The target is a MazF family transcriptional regulator from Bacillota. The binding site spans several of its β-strands and the adjoining loops, and the binder is a 122-residue nanobody (VHH).

Target sequence: MYNQGDIVLIPVPFSDLTNRKQRPVLIISNDDYNKITEDIVVVAITSQLRDLDYSVVIEGTNLEEGTLKTTSAVRADKVYTLSKNIVRKKFGRVNAEVIHDIQSKLNALKRGTRGSEL

Starting binder sequence: QVQLQESGGGLVQPGGSLRLSCAASGFTFSNYVMSWVRQAPGEGREWVSDINPDGSDTYYADSVKGRFTIARDNVKNTLYLLMDSLKSDDTAVYYCARLELDAESPGFSAYWGQGTQVTVSS

Predicted complex (target, then binder):
Amino acid sequence: MYNQGDIVLIPVPFSDLTNRKQRPVLIISNDDYNKITEDIVVVAITSQLRDLDYSVVIEGTNLEEGTLKTTSAVRADKVYTLSKNIVRKKFGRVNAEVIHDIQSKLNALKRGTRGSEL
Amino acid sequence: QVQLQESGGGLVQPGGSLRLSCAASGFTFSNYVMSWVRQAPGEGREWVSDINPDGSDTYYADSVKGRFTIARDNVKNTLYLLMDSLKSDDTAVYYCARLELDAESPGFSAYWGQGTQVTVSS
């Protein structure tokens, strides 16, 4: 069962065909969607802390399950719809504050910051 | 100091069973995803099974699904692998591993135990 807020590993797309290359993603699709469909909607997690306008920085204290080796960024601007069948493992779970912050970053991505002042 | 010590390996006939244990110390065991990985002679390491921190989610390689069971006891700080219906292909050194999420490839980092030998032969 996959839930909103879960961190799962997926294979790196087509440019590397080995099982050794995986990347973490955060499930942002709600639990009702995840139960009904064959798919999940996710955002990328990276250790590269640049271009952070639409990212939430996370540390180990932001996980309610699992542990994080190094400070990372959840990229709200890197959104993917993926089959559940490609998920390799479930490694962790973020707390509710991270989910809230990612939702705010997704809203900002859709609306633009200049539009919000009006 | 982080320590992982595997035990319970040995020689067993095909179709037999073994229970591996991994005693953990030097860290908060209940916070970590734990894993079993094996290495057959002359082969690379092969992932076997994972278990999440509270034990509620388990994952298995296709080669062992239905035959092996991963479990943990967070009071005793011990990881287990119950192996049933053993085959000659299961002959390997079995390692306990503590995993951390790592956004760099391969997506996690691991601290390994010293391993315990399992040999399945007639």

Numbering is sequential along each chain and follows no antibody scheme. At the site, the target's nonpolar I7, L9, P24, I45, L68 and F91 lie among polar and charged residues, including Q22, S47, E65, T67, K69, K89 and K90. All structures and effects described here are computed, not measured. Each trial mutates the best design so far, called the incumbent.

## Trial 1: P53K and E104Q

Against the starting design, P53K with E104Q is predicted to bind far more weakly. Binder P53 in CDR2 rests against target E65, while E104 in CDR3 only grazes target S47. Lysine might seem a good partner for E65, but the variant cannot be placed reliably, and neither mutation can be singled out.

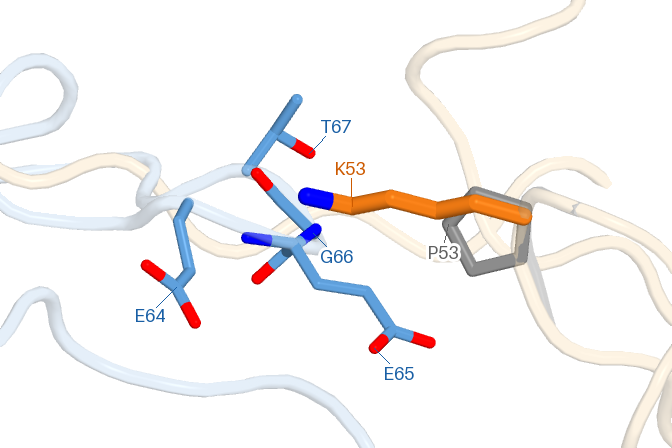
P53K laid onto the earlier design's pose near target E65 and T67, with the old side chain gray, the new one orange and target residues blue. Here and below, any dashes link polar atoms that lie close in one sampled model; only those that persist from model to model count as bonds in the text.

## Trial 2: E104D

E104D appears to have essentially no effect on predicted binding. The shorter acidic side chain turns a marginal contact with target S47 into a hydrogen bond, which may do little more than replace one with water. The mutation is not kept.

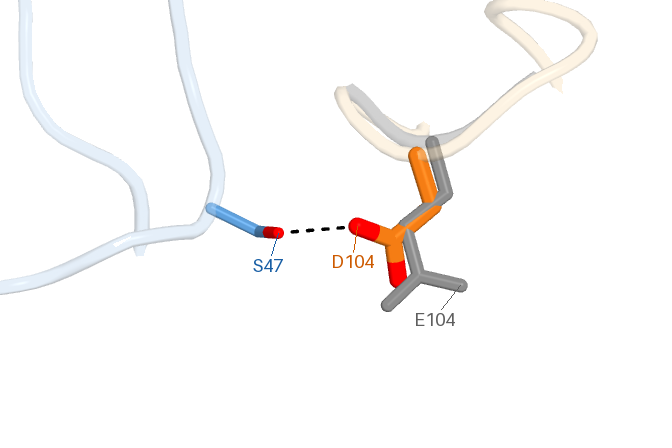
E104D beside target S47.

## Trial 3: F108D

Of the incumbent and the F108D variant, the better predicted binder is the incumbent, by a wide margin. The mutation removes an aromatic contact between CDR3 and target F91 and introduces a charge. The loop in its present form may not accommodate that exchange, though no dependable complex is available to show why.

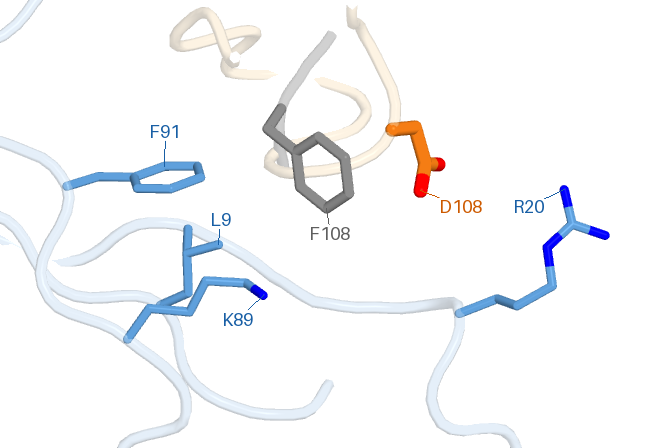
F108D laid onto the earlier design's pose, with target L9, R20, K89 and F91.

## Trial 4: G107M

With G107M, the binder's predicted affinity falls sharply. G107 in CDR3 lightly touches target L9, Q22 and F91, and the variant has no well-defined binding mode. The position may need glycine's small size or its backbone freedom.

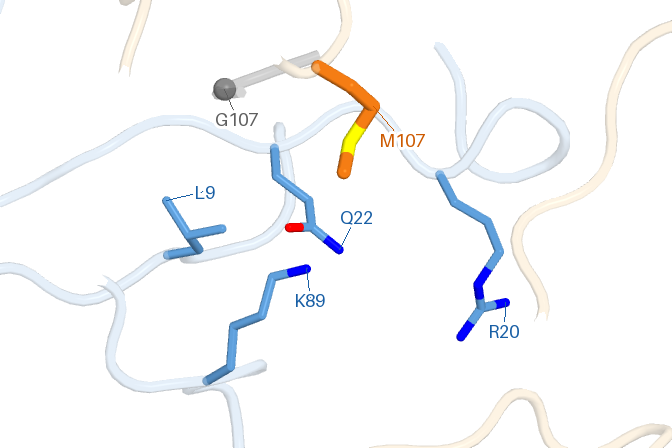
G107M with target L9, R20, Q22 and K89.

## Trial 5: E100D

The E100D variant loses predicted affinity. Binder E100 in CDR3 lies against target K69. Aspartate keeps the charge but is one methylene shorter, so reach may matter here, although the variant's own contacts are uncertain.

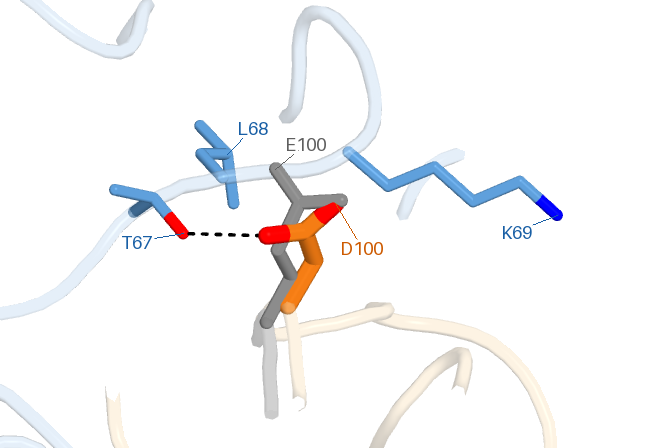
E100D beside target T67, L68 and K69.

## Trial 6: A103W

Compared with the incumbent, A103W is computed to bind much more weakly. The small A103 of CDR3 nestles against target I45, T46 and S47. An indole ring probably does not fit there, consistent with the lack of a reliable bound structure.

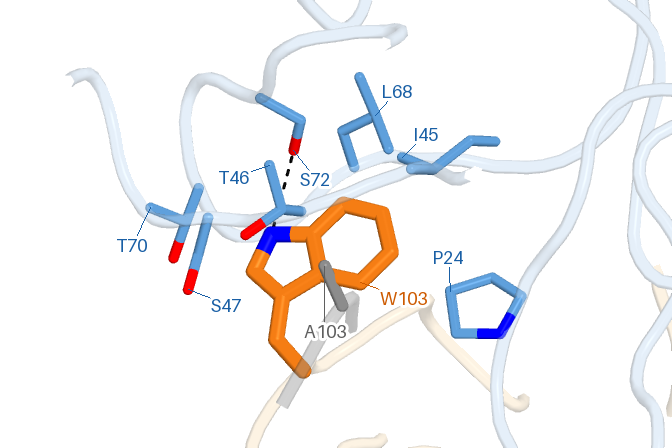
A103W among target P24, I45, T46 and S47.

## Trial 7: Y32W and L99T

Y32W and L99T together appear to impair predicted binding severely. Binder Y32 in CDR1 contacts target T67, and L99 in CDR3 contacts target F91. A larger ring could crowd the former contact and a short polar side chain could weaken the latter, but the variant's placement is unclear and the effects cannot be separated.

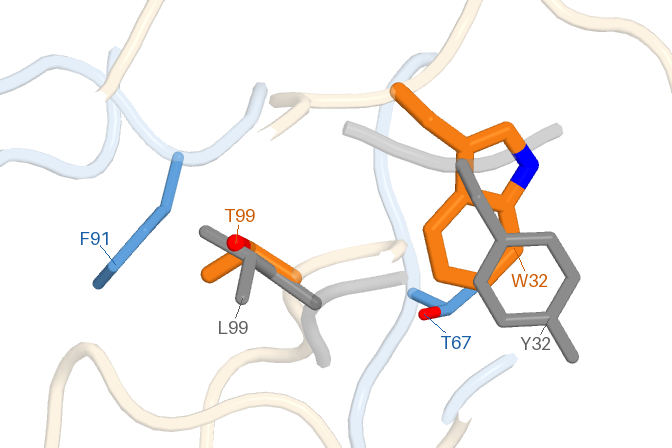
Y32W and L99T with target T67 and F91.

## Trial 8: Y59Q and P106G

Between the incumbent and the variant carrying Y59Q and P106G, the better predicted binder is the variant. In CDR2, Y59 leans on target K90, whereas Q59 lies against K89 and hydrogen-bonds to the backbone of R88. Binder residue 106 in CDR3 only brushes target R20 and Q22, both before and after.

Elsewhere, binder A103 trades target I45 for P24, and binder S109 loses its packing against target K69. These shifts suggest that replacing a rigid proline with glycine lets CDR3 resettle, though this trial isolates neither mutation. Both are carried forward.

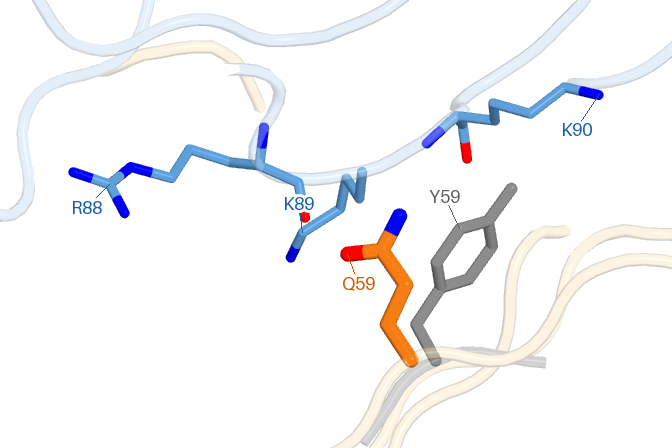
Y59Q beside target R88, K89 and K90.

## Trial 9: A103Y and E104H

When A103Y and E104H are introduced, computed affinity drops steeply. In the incumbent, A103 fits against target P24, T46 and S47, and E104 also meets S47. No trustworthy complex emerges for the variant. Crowding at 103 would agree with the tryptophan result, but the histidine may contribute.

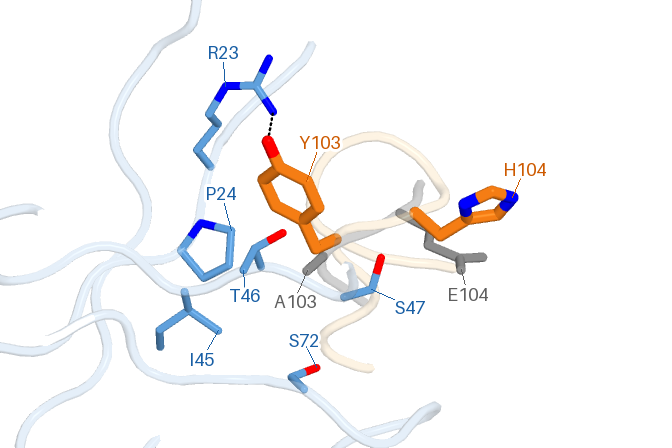
A103Y and E104H with target P24, I45, T46 and S47.

## Trial 10: D50L and G107N

The variant with D50L and G107N loses much of its predicted affinity, and its position on the target is uncertain. Binder D50 in CDR2 forms a salt bridge with target K89, which leucine cannot make. Asparagine adds a side chain where G107 skims target L9, Q22 and P24. Either change could account for the loss.

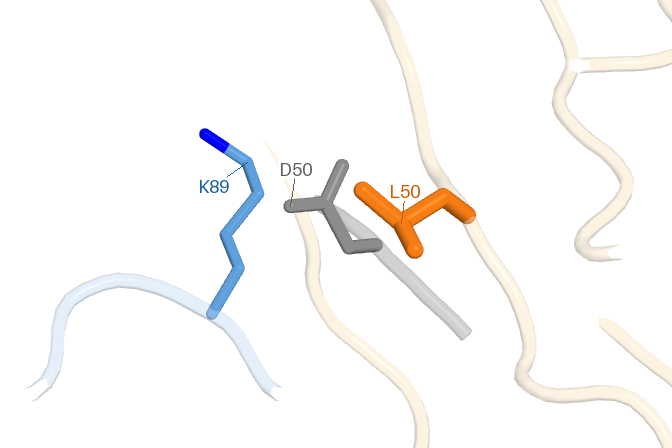
D50L beside target K89.

## Trial 11: Q59Y and F108D

Relative to the incumbent, Q59Y with F108D is predicted to bind more strongly. The restored tyrosine keeps the contact with target K89 and hydrogen-bonds to the backbone of K90 instead of R88. Binder residue 108 exchanges its packing against target F91 for a contact with L9 and a salt bridge with K89. Both mutations are kept.

This design differs from the much poorer variant of trial 3 only by P106G. Glycine at 106 therefore seems to make D108 usable, perhaps by letting the loop bring the carboxylate to the lysine.

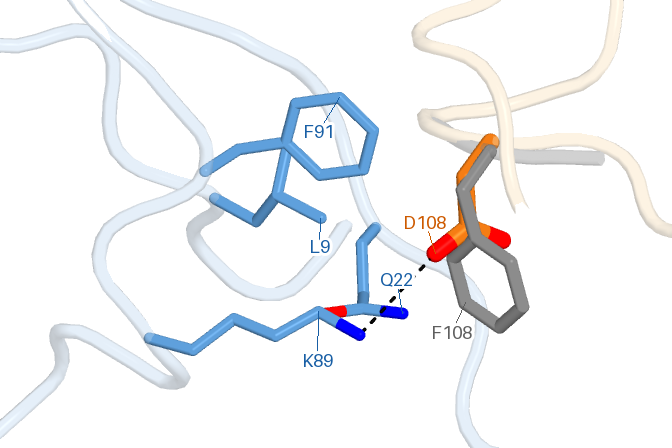
F108D with target L9, Q22, K89 and F91.

## Trial 12: G106D and S109R

G106D with S109R appears to weaken modelled binding greatly, leaving no clear bound arrangement. In the incumbent, G106 now makes a backbone-to-backbone hydrogen bond with target Q22, and S109 lies just within reach of target K69. Aspartate may disturb the backbone pairing, while arginine may be repelled by the lysine.

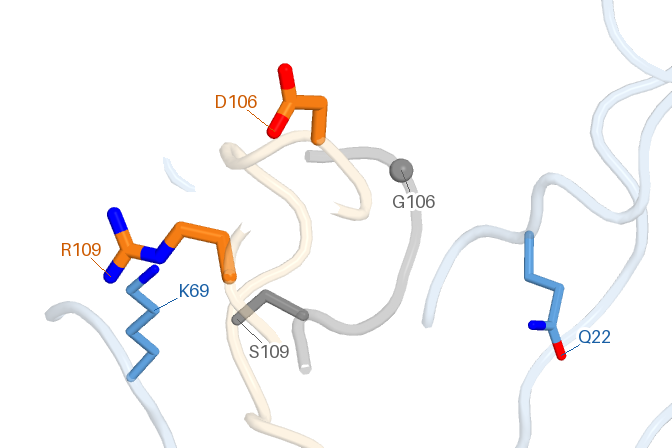
G106D and S109R laid onto the earlier design's pose, with target Q22 and K69.

## Trial 13: A103Y and G106S

Of the incumbent and the variant with A103Y and G106S, the incumbent is expected to bind far better. Tyrosine again adds bulk where A103 meets target P24, I45, T46 and S47, and serine replaces the glycine paired with target Q22. The new contacts are unresolved, but the result fits a need for a small residue at 103.

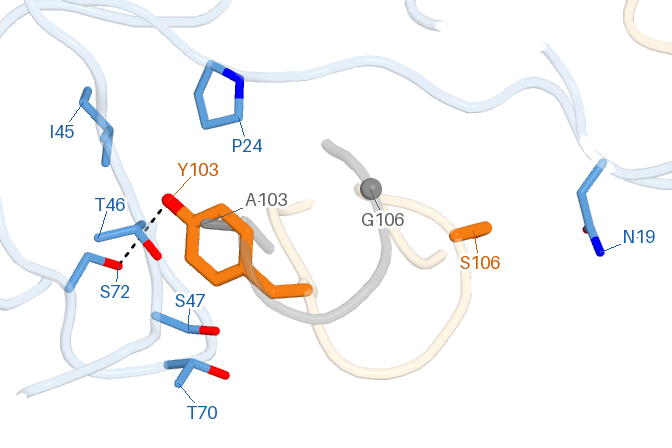
A103Y and G106S with target N19, P24, I45, T46 and S47.

## Trial 14: E100Y and D108N

With E100Y and D108N, predicted affinity falls a long way. Both mutations remove a negative charge beside a target lysine, since E100 lies against K69 and D108 forms a salt bridge with K89. Lost charge complementarity is a plausible cause, though there is no reliable structure to support it.

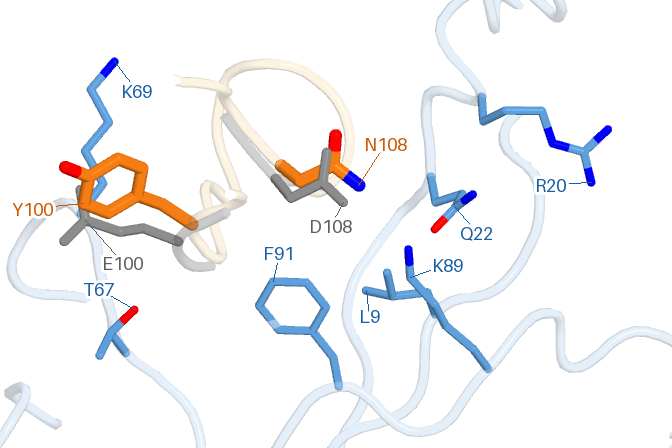
E100Y and D108N with target L9, T67, K69, K89 and F91.

## Trial 15: L101I and D102T

The variant bearing L101I and D102T suffers a large loss of predicted affinity and cannot be positioned with confidence. Binder L101 in CDR3 sits among target I7, P24, L68 and F91 while its backbone hydrogen-bonds to those of T67 and K69. Binder D102 also contacts K69. Both replacements branch at the β-carbon, which may distort this close fit.

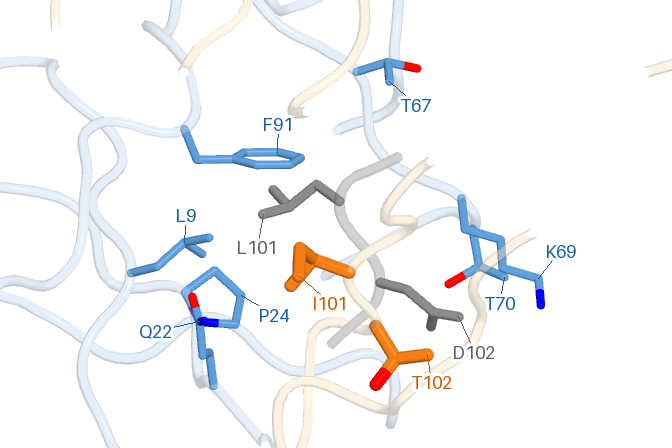
L101I and D102T with target P24, T67, K69 and F91.

## Trial 16: E100I and G106E

Set against the incumbent, E100I with G106E gives far weaker computed binding. Isoleucine removes the acidic side chain next to target K69, and glutamate adds bulk and charge where the binder's backbone pairs with target Q22. Either could unseat CDR3, but the variant's bound geometry remains undetermined.

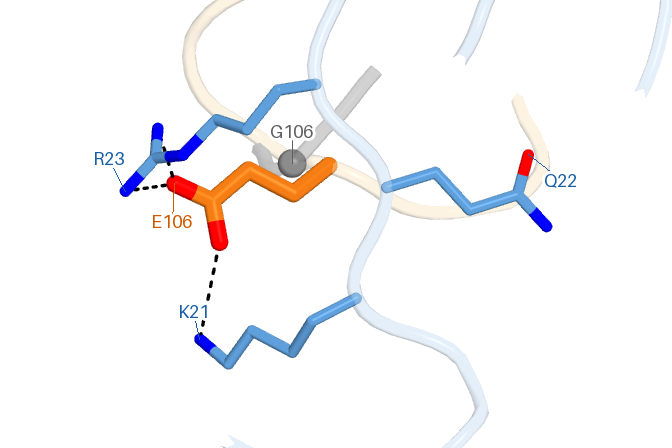
G106E beside target K21, Q22 and R23.

## Trial 17: V33M

V33M appears to improve predicted binding. In CDR1, V33 contacts target F91, whereas M33 reaches both F91 and K89. The longer, flexible side chain probably extends nonpolar packing from the aromatic ring to the lysine's aliphatic stem. The mutation is kept.

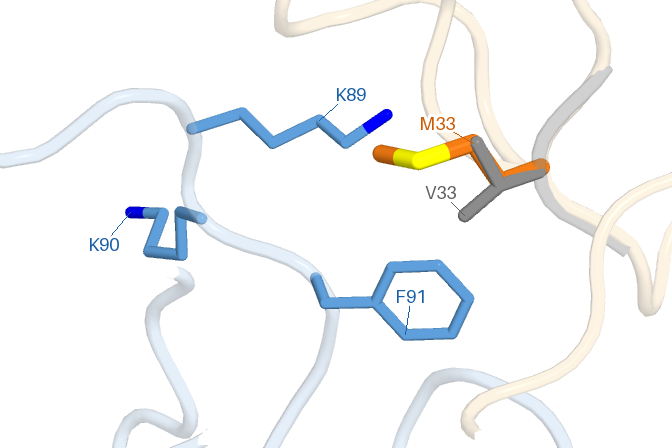
V33M with target K89, K90 and F91.

## The final design

The best design is that of trial 17, which differs from the start by V33M, P106G and F108D. It is predicted to bind far better than the starting design, with moderate confidence in the modelled interface.

Final binder sequence: QVQLQESGGGLVQPGGSLRLSCAASGFTFSNYMMSWVRQAPGEGREWVSDINPDGSDTYYADSVKGRFTIARDNVKNTLYLLMDSLKSDDTAVYYCARLELDAESGGDSAYWGQGTQVTVSS

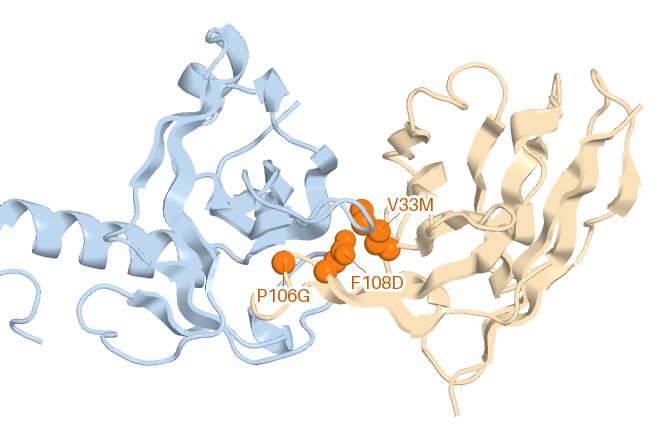
The final complex, with the target pale blue, the binder pale orange and the side chains that differ from the start as orange spheres.

The predictions favor a binder whose CDR3 seats L101 in the target's nonpolar patch and pairs its backbone with target T67 and K69, while G106 and G107 pair with target Q22. They favor nonpolar M33 and L99 against target F91, and acidic residues at the target's lysines: D50 and D108 at K89, D57 at K90, and E100 and D102 at K69. D108 is favored only in designs that also carry G106. Binder Y32, N52, P53 and Y59 complete the interface, though none is tested alone.

The predictions disfavor aromatic bulk at binder position 103, a large side chain at 107 and a shorter acid at 100. On the less direct evidence of paired mutations, they also argue against replacing G106, introducing β-branching at 101 and 102, and neutralizing the acids that face the target's lysines.